Designing a nanobody against Stutzerimonas stutzeri thymidine kinase

The target is thymidine kinase from Stutzerimonas stutzeri, an enzyme that phosphorylates thymidine.

Target sequence, possibly a single domain of the protein: MKLEIIRGPAMSGKTTKLQEILRNAGDKGASIMAGVWSPGSLARSVERIASGSLVTTITIDDCSASQLKMLEKVCKASRWPGVTIYAVEAA

Starting nanobody, 116 residues: QVQLVESGGGLVQPGGRLRLSCAASGFTLSIYIVQWYRQSPGTERELVAAISKSGARTDYGDSVKGRFTISRDNAKTTVYLEMNSLKPEDTATYYCSAIGPYPDYWGRGTQVTVSS

Modelled complex:
């Protein structure tokens, strides 16, 4: 998997950009709200979505630093090169 | 309350047919990918089938390809698993799961037993 991290201050349009990415992906997109996950459970959920062969785009809003670090590890170890994760860093 | 409820399991002879249902309440199923899993005692859960948000795309485990069909009706907030040509090896508890913006939702399961 590839990881694209969207950074910026509050009110910089990060969530709007993420929503547009998800909209453009259509049926091949999946969204996750990071705030309800531990770093480990987020990683497992991302892998479940990617392994089903139905998704090319995963959007994750409001990621903590520890969640982003775990996502970087998952993307380095993963075999799903056709899947891109777009992650917004929490302000 | 958020719920997934599986139904349609039962006892069937080899070569038989069953249709499982997974009904959602308390959330918008149409933004969720839905998966069917099964588990026999002493084994890990096995992915059986997956369906995209719109229902236009599906994927299947190798052991069920050509025999099982997943479908969804987003207006009824329900996902189905049509099981044909059932074998004793298909005996398991079948679970549906919804994957989306929040933590995974899981049903309690429905038992399928294939026996003479």
């Amino acid at each position: 998997m590839k990881l694209e991290i969207i950074r910026g201050p509050a009110m910089s349009g990060k969530t709007t950009k993420l929503q547009e990415i998800l909209r453009n992906a259509g049926d091949k997109g999946a969204s996750i709200m990071a705030g309800v996950w531990s770093p480990g459970s987020l990683a497992r959920s991302v892998e479940r979505i990617a392994s089903g062969s139905l998704v090319t785009t995963i959007t994750i809003d409001d990621c903590s630093a520890s969640q982003l670090k775990m996502l970087e590890k998952v993307c380095k170890a993963s075999r799903w090169p056709g899947v891109t994760i777009y992650a917004v860093e929490a302000a | 309350q958020v719920q997934l409820v599986e139904s349609g399991g039962g006892l069937v002879q080899p070569g038989g047919r069953l249709r499982l249902s997974c009904a959602a309440s308390g959330f918008t199923l149409s933004i969720y990918i839905v998966q069917w899993y099964r588990q026999s005692p002493g084994t890990e859960r096995e992915l059986v089938a997956a369906i995209s948000k719109s229902g236009a795309r599906t994927d299947y485990g190798d052991s069920v390809k050509g025999r099982f069909t997943i479908s969804r009706d987003n207006a009824k907030t329900t996902v189905y698993l049509e099981m044909n040509s059932l074998k004793p090896e298909d005996t398991a508890t079948y679970y549906c799961s919804a994957i989306g913006p929040y933590p995974d939702y899981w049903g309690r399961g429905t038992q399928v037993t294939v026996s003479s």

Residues are numbered sequentially along each chain, not by an antibody scheme. The site on the target spans a loop around Asp27, a strand from Gly29 to Met33, a loop carrying Val36 and Trp37, a helix bearing Ser45, Arg48 and Ile49, and a loop around Leu54. At the start, the nanobody's CDR2 gathers around Asp27, while CDR3 reaches Met33, Trp37 and, together with framework residues, Arg48.

All structures and effects on binding here are computed estimates, untested by experiment. Each candidate is built from and compared with the working design, the best one so far.

1. What does P103R do in CDR3? The modelled interface improves, and this candidate becomes the working design. Pro103 rested against the target's Val36 and Trp37, whereas arginine only grazes Trp37. Elsewhere, the binder's Ala50 settles against target Leu54, and its Pro101 gains a backbone hydrogen bond to target Trp37. Since the new side chain touches so little, the benefit may come from how the loop sits.

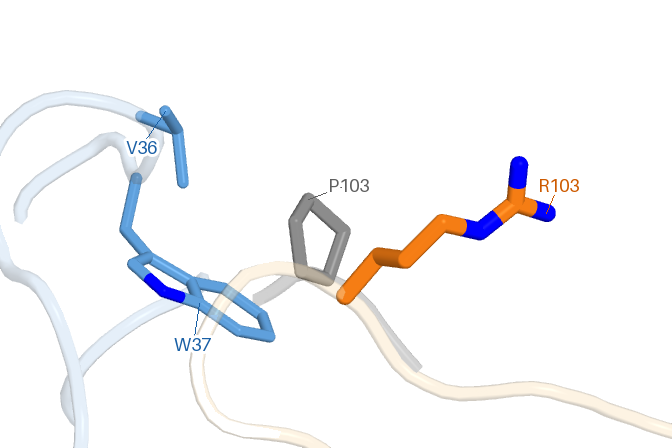
P103R beside the target's Val36 and Trp37, with the old side chain gray, the new one orange and target residues blue. The close-ups each come from a single predicted structure, whose polar contacts are dashed; the discussion ignores those that don't recur across predictions.

2. How does I99W fare in the same loop? The modelled interface deteriorates, so Ile99 stays. Tryptophan keeps isoleucine's contacts with target Arg48 and Ile49 and also reaches Ser45. But the binder loses Ser97's hydrogen bond and Asp104's salt bridge to Arg48, along with Pro101's bond to target Trp37. The broad double ring probably disturbs the polar contacts around it.

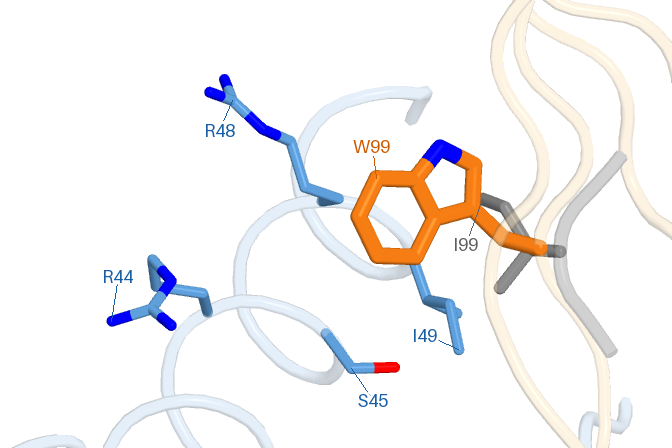
I99W with the target's Arg44, Ser45, Arg48 and Ile49.

3. Does R103K, one basic residue for another, make a difference? The modelled interface is essentially unchanged, and arginine is kept. Lysine brushes target Trp37 just as lightly, which suggests that arginine's particular guanidinium group is not required here.

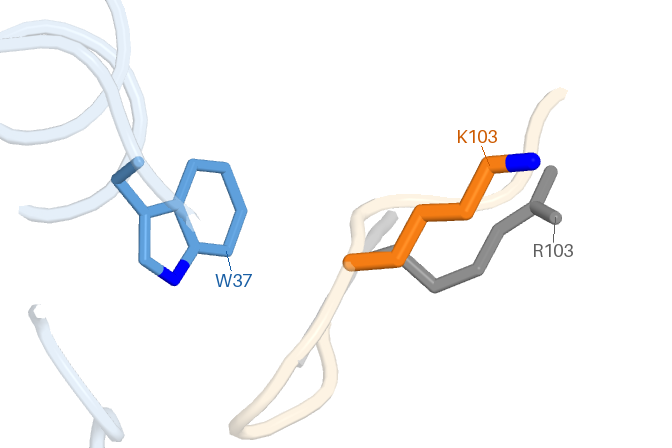
R103K next to the target's Trp37.

4. What comes of A50G + G100K, in CDR2 and CDR3? Together they make the modelled interface deteriorate, and neither is kept. Without its methyl group, binder position 50 has little hold on target Leu54. Lys100 skims target Ser31, where glycine skimmed both Ser31 and Trp37. The binder's Arg57 bonds to the backbone of target Ser53 and its Asp59 meets Leu54, but its Ile99 loses contact with target Arg48. Lost packing could be responsible, though the two mutations cannot be judged separately.

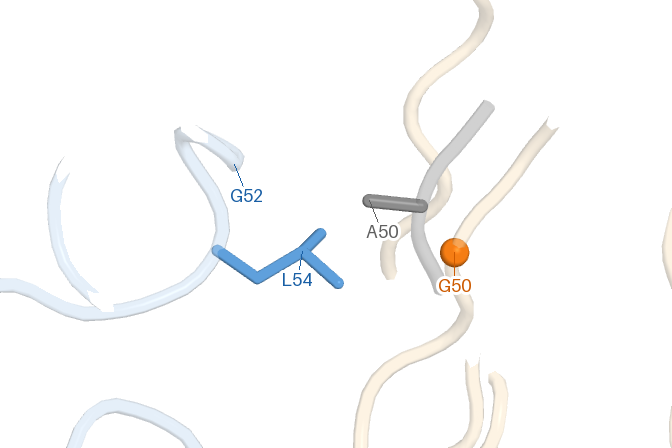
A50G with the target's Gly52 and Leu54.

5. And A56R, in CDR2? The modelled interface holds level, so Ala56 remains. Both side chains make only glancing contact with target Asp27. Arginine could in principle pair with that acid, but no salt bridge appears: a nearby opposite charge does not guarantee one.

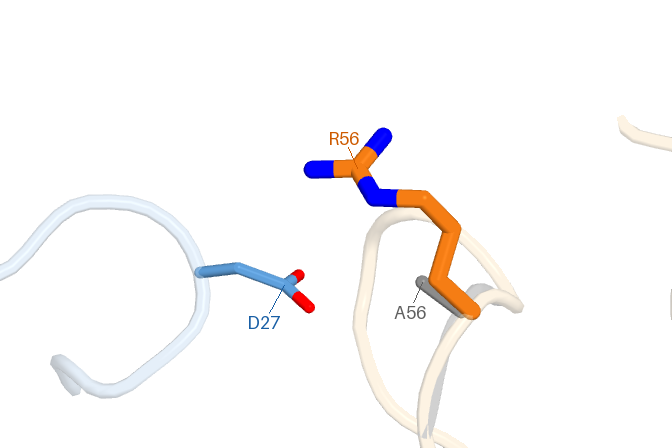
A56R near the target's Asp27.

6. What happens with I99Y? Here the modelled interface improves, and Tyr99 enters the working design. Like isoleucine, it lies against target Arg48 and Ile49. The binder's Ser97 loses its bond to Arg48, but Asp104 gains contact with target Trp37 and a hydrogen bond to target Ser45, and binder Ile33 meets target Val55. A single aromatic ring seems to fit against the helix while sparing the Asp104 salt bridge that tryptophan disrupted.

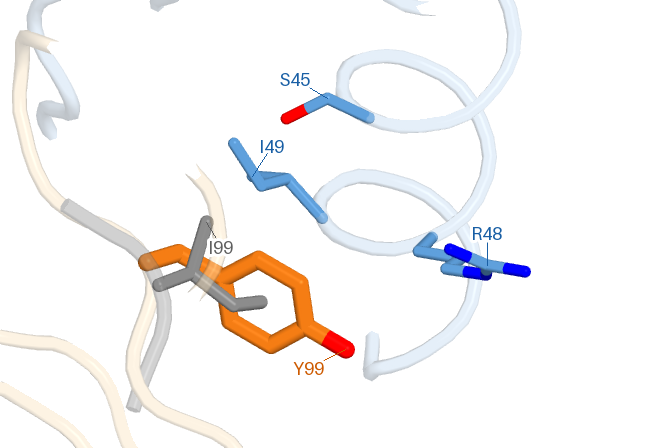
I99Y with the target's Ser45, Arg48 and Ile49.

7. How does CDR2 respond to S54H + T58L? The modelled interface deteriorates, and the pair is dropped. Binder Ser54 bonded to target Asp27 through both backbone and side chain; histidine keeps the backbone bond but otherwise just leans on the acid. Position 58 stays marginal to target Leu54. Binder Ala56 gains a backbone bond to Asp27, yet Lys53 loses its packing there, Ile33 leaves target Val55, and Arg57 comes close to the like-charged target Lys28. Losing the serine hydroxyl is a plausible cause, although it is not tested alone.

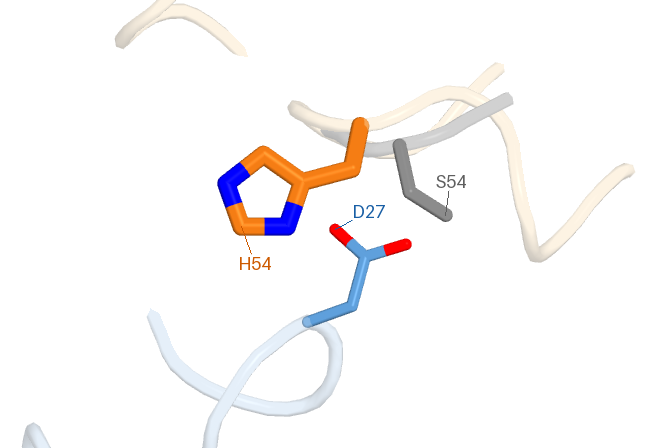
S54H beside the target's Asp27.

8. Where does P101S in CDR3 lead? To a sharp deterioration of the modelled interface, so proline stays. Pro101 forms a backbone-to-backbone hydrogen bond with Met33 on the target's strand. Serine has a backbone bond to target Trp37 instead, and binder Ala50 loses contact with target Gly52. Proline's ring restricts the backbone and may hold the loop in the shape that meets the strand.

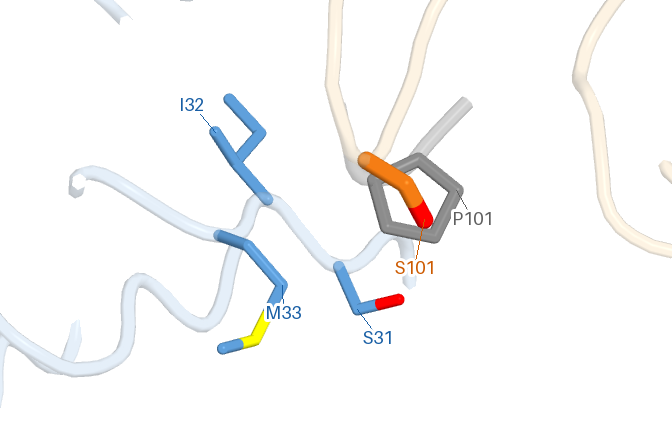
P101S with the target's Ser31, Ile32 and Met33.

9. What about R103V? The modelled interface deteriorates severely, and Arg103 is retained. Valine, like arginine, scarcely reaches target Trp37, so the contacts do not explain the drop. The lost charge or valine's branching close to the backbone could matter.

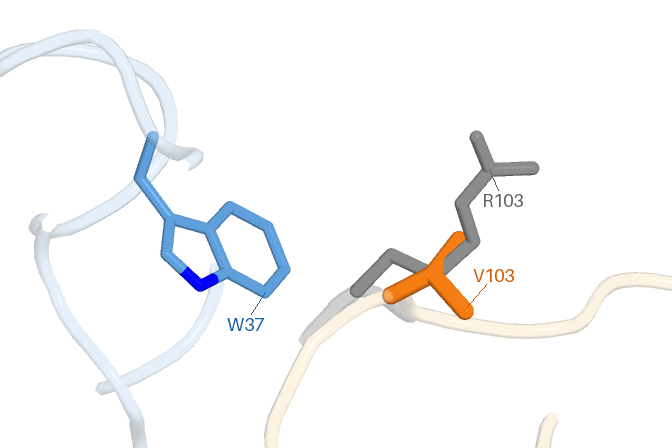
R103V next to the target's Trp37.

10. Does P101G behave like serine or differently? Again the modelled interface deteriorates greatly, leaving Pro101 in place. Glycine bonds backbone to backbone with target Ser31 rather than Met33. Both replacements free the backbone and lose the Met33 bond, supporting the idea that proline positions this loop.

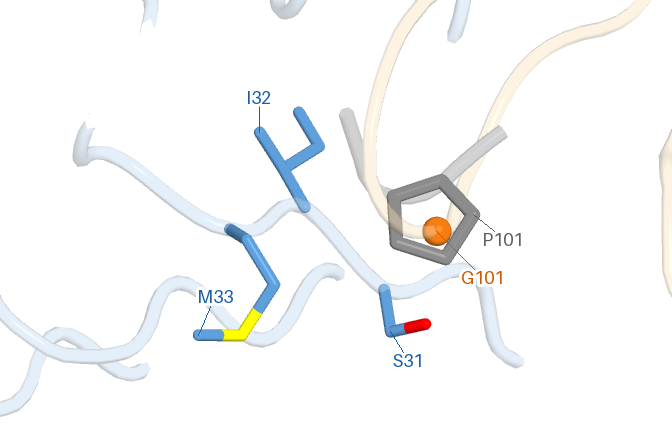
P101G with the target's Ser31, Ile32 and Met33.

11. What does R103Y bring? A deterioration of the modelled interface, so arginine stays. The tyrosine ring makes no more than the same faint contact with target Trp37. Arginine and lysine suit this position better than proline, valine or tyrosine, pointing to a preference for a long, flexible, positive side chain, though no direct contact accounts for it.

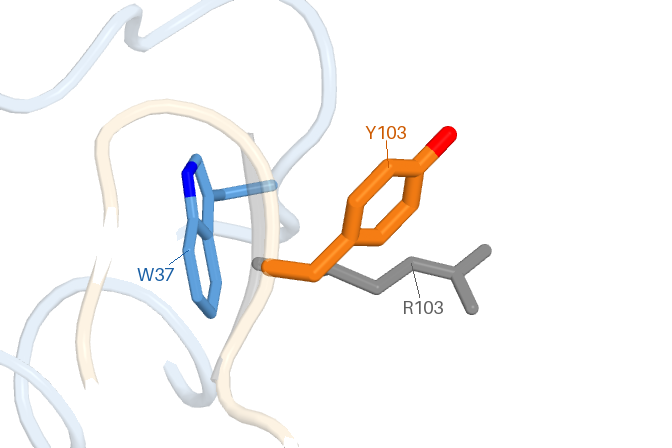
R103Y next to the target's Trp37.

12. What is the effect of T28P + D104E, in CDR1 and CDR3? The modelled interface improves, and both mutations join the working design. Binder position 28 has no lasting target contact before or after. Glu104 preserves aspartate's salt bridge to target Arg48, hydrogen bond to Ser45 and contact with Trp37, while its packing against Ser45 lapses, as does binder Ile33's against target Val55. The longer acid might reach its partners more comfortably, or proline might steady CDR1; neither can take the credit alone.

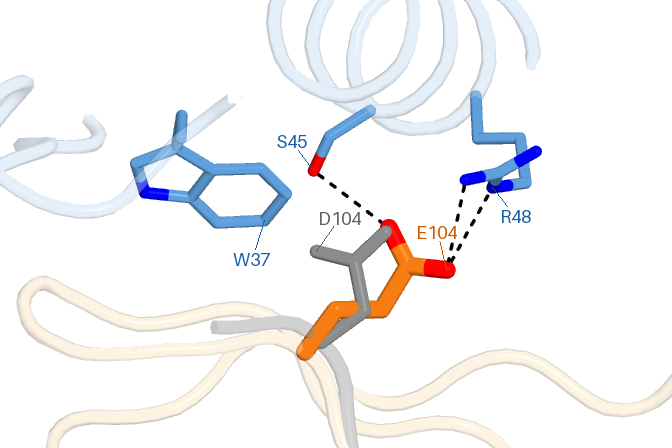
D104E with the target's Trp37, Ser45 and Arg48.

13. How does an acid fare at position 99, with Y99E? The modelled interface deteriorates markedly, and tyrosine is kept. Glutamate still touches target Arg48 and Ile49 and even adds a salt bridge to Arg48. Binder Ile33, Pro101 and Tyr102 gain contacts with target Val55, Trp37 and Val36 respectively, but Glu104 loses its bond to target Ser45. Placing a charge against nonpolar Ile49, with another acid already engaging Arg48, may cost more than the new bridge returns.

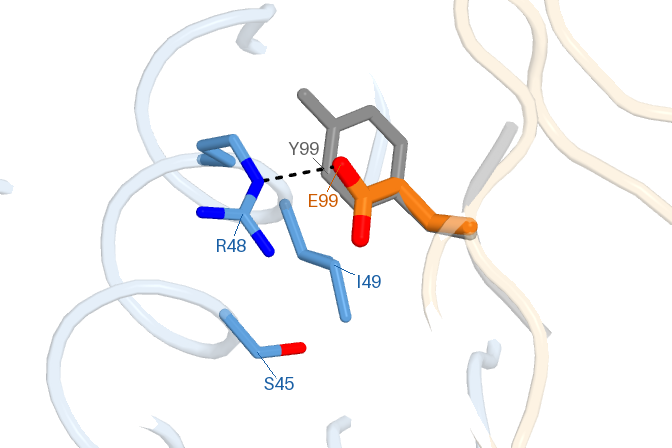
Y99E with the target's Ser45, Arg48 and Ile49.

14. Does V34T in CDR1 matter? The modelled interface is about the same, so Val34 remains. Neither of these similarly shaped side chains has a steady target contact. Binder Ile33, Arg57 and Pro101 pick up contacts with target Val55, Asp27 and Trp37 respectively, to no clear benefit.

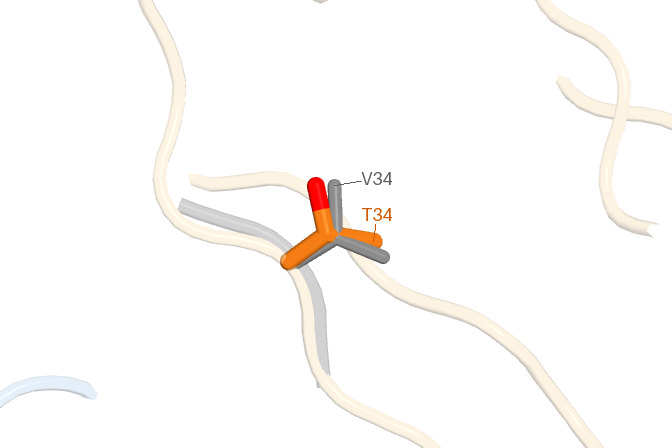
V34T, with no target residue close enough to be drawn.

15. What follows from K53R in CDR2? There is no real change in the modelled interface, and lysine stays. Arginine keeps the hydrogen bonds to the backbone of target Gly26 and Gly29, but gives up lysine's backbone bond and packing with Asp27. New contacts may compensate: binder Arg57 with Asp27, Asp59 with target Ser53, and Pro101 with target Trp37.

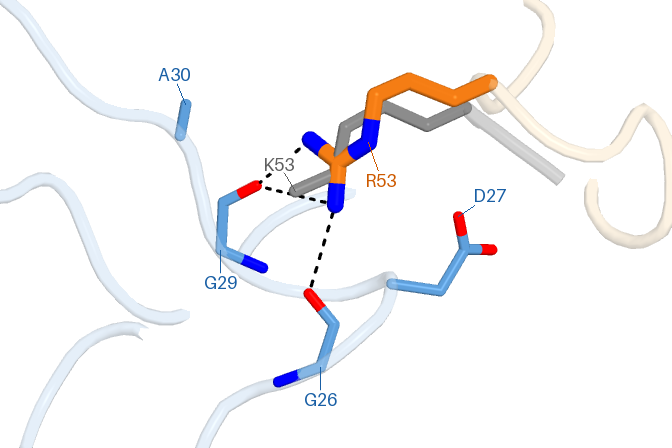
K53R with the target's Gly26, Asp27, Gly29 and Ala30.

16. And if CDR2 takes A50N + K53A? The modelled interface deteriorates, and both are discarded. Asn50 keeps alanine's contact with target Leu54 but loses Gly52. Ala53 cannot bond to target Gly26 and Gly29 and hardly reaches Asp27. Binder Ile33, Asp59 and Pro101 gain packing against target Val55, Leu54 and Ile32 respectively. The missing bonds, which both lysine and arginine supplied, are a likely factor, but asparagine may contribute too.

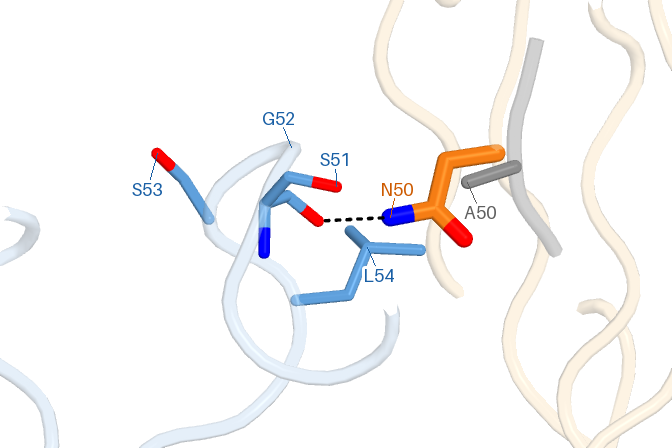
A50N with the target's Ser51, Gly52, Ser53 and Leu54.

17. What does A56K do? It leaves the modelled interface much as it was, so alanine is retained. Lysine loses even alanine's slight touch on target Asp27, while binder Ile33 and Glu104 settle against target Val55 and Ser45. As with arginine, the added charge finds no partner.

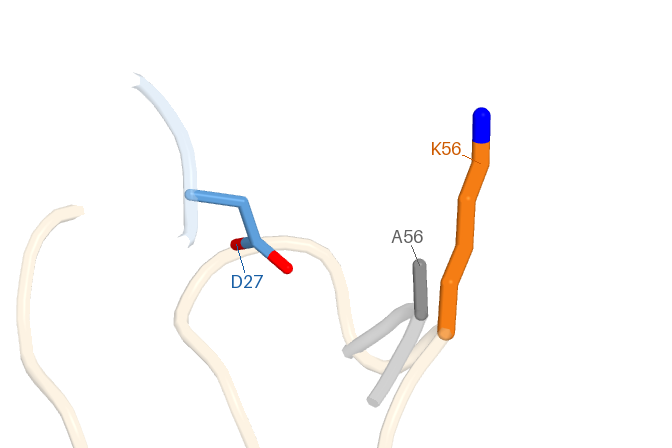
A56K near the target's Asp27.

18. How does Q35E + T58A, in CDR1 and CDR2, turn out? The modelled interface deteriorates steeply, and the working design stands. Binder Gln35 hydrogen-bonds to the backbone of target Arg48; glutamate trades this for a salt bridge with the side chain. Position 58 remains peripheral to target Leu54. Binder Tyr37 gains contact with Arg48, but Ala50 loses target Gly52 and Leu54, and Glu104 loses its bond to target Ser45. This echoes Y99E, suggesting that an extra acid unsettles the area, although T58A may share the blame.

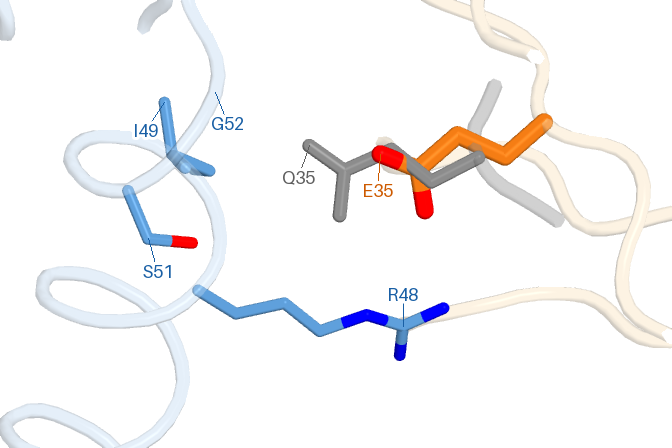
Q35E with the target's Arg48, Ile49, Ser51 and Gly52.

The best design overall carries T28P + I99Y + P103R + D104E. Its modelled interface is greatly improved over the start and is predicted with confidence.

Final sequence: QVQLVESGGGLVQPGGRLRLSCAASGFPLSIYIVQWYRQSPGTERELVAAISKSGARTDYGDSVKGRFTISRDNAKTTVYLEMNSLKPEDTATYYCSAYGPYREYWGRGTQVTVSS

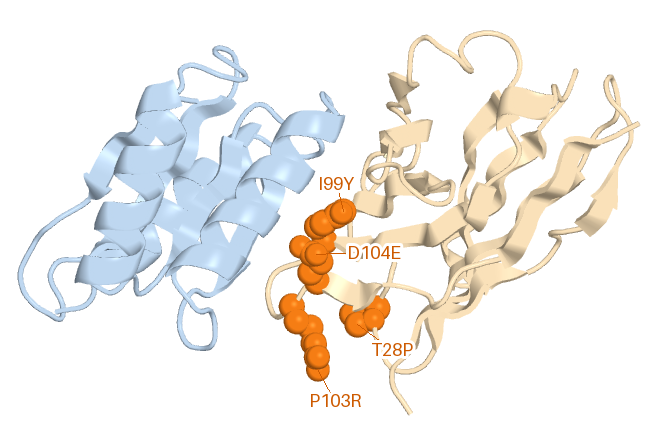
The final complex, with the target pale blue, the binder pale orange and side chains that differ from the start as orange spheres.

What, then, does this target want from a binder? Around its helix, the predictions favor Tyr99 against target Arg48 and Ile49, and an acid at binder position 104 that pairs with Arg48 and bonds to Ser45. The binder's neutral Gln35 and framework Trp106 complete the hold on Arg48. Along the target's strand, they favor Pro101 bonding to the Met33 backbone, with Tyr102 resting on that residue. Position 103 does best with arginine or lysine, despite little direct contact.

At the target's Asp27 loop, the favored arrangement has the binder's Ser52 and Ser54 as small hydrogen-bond donors, and lysine or arginine at 53 reaching the backbone of target Gly26 and Gly29. Binder Ala50 and Arg57 lie against target Leu54. Support for positions 35, 50 and 54, and for a long side chain at 53, is less certain because it comes from paired mutations.

The predictions argue against tryptophan at binder position 99, serine or glycine at 101, valine or tyrosine at 103, and further acids around target Arg48, even when they form a salt bridge. A positive charge at binder position 56 brings no predicted gain.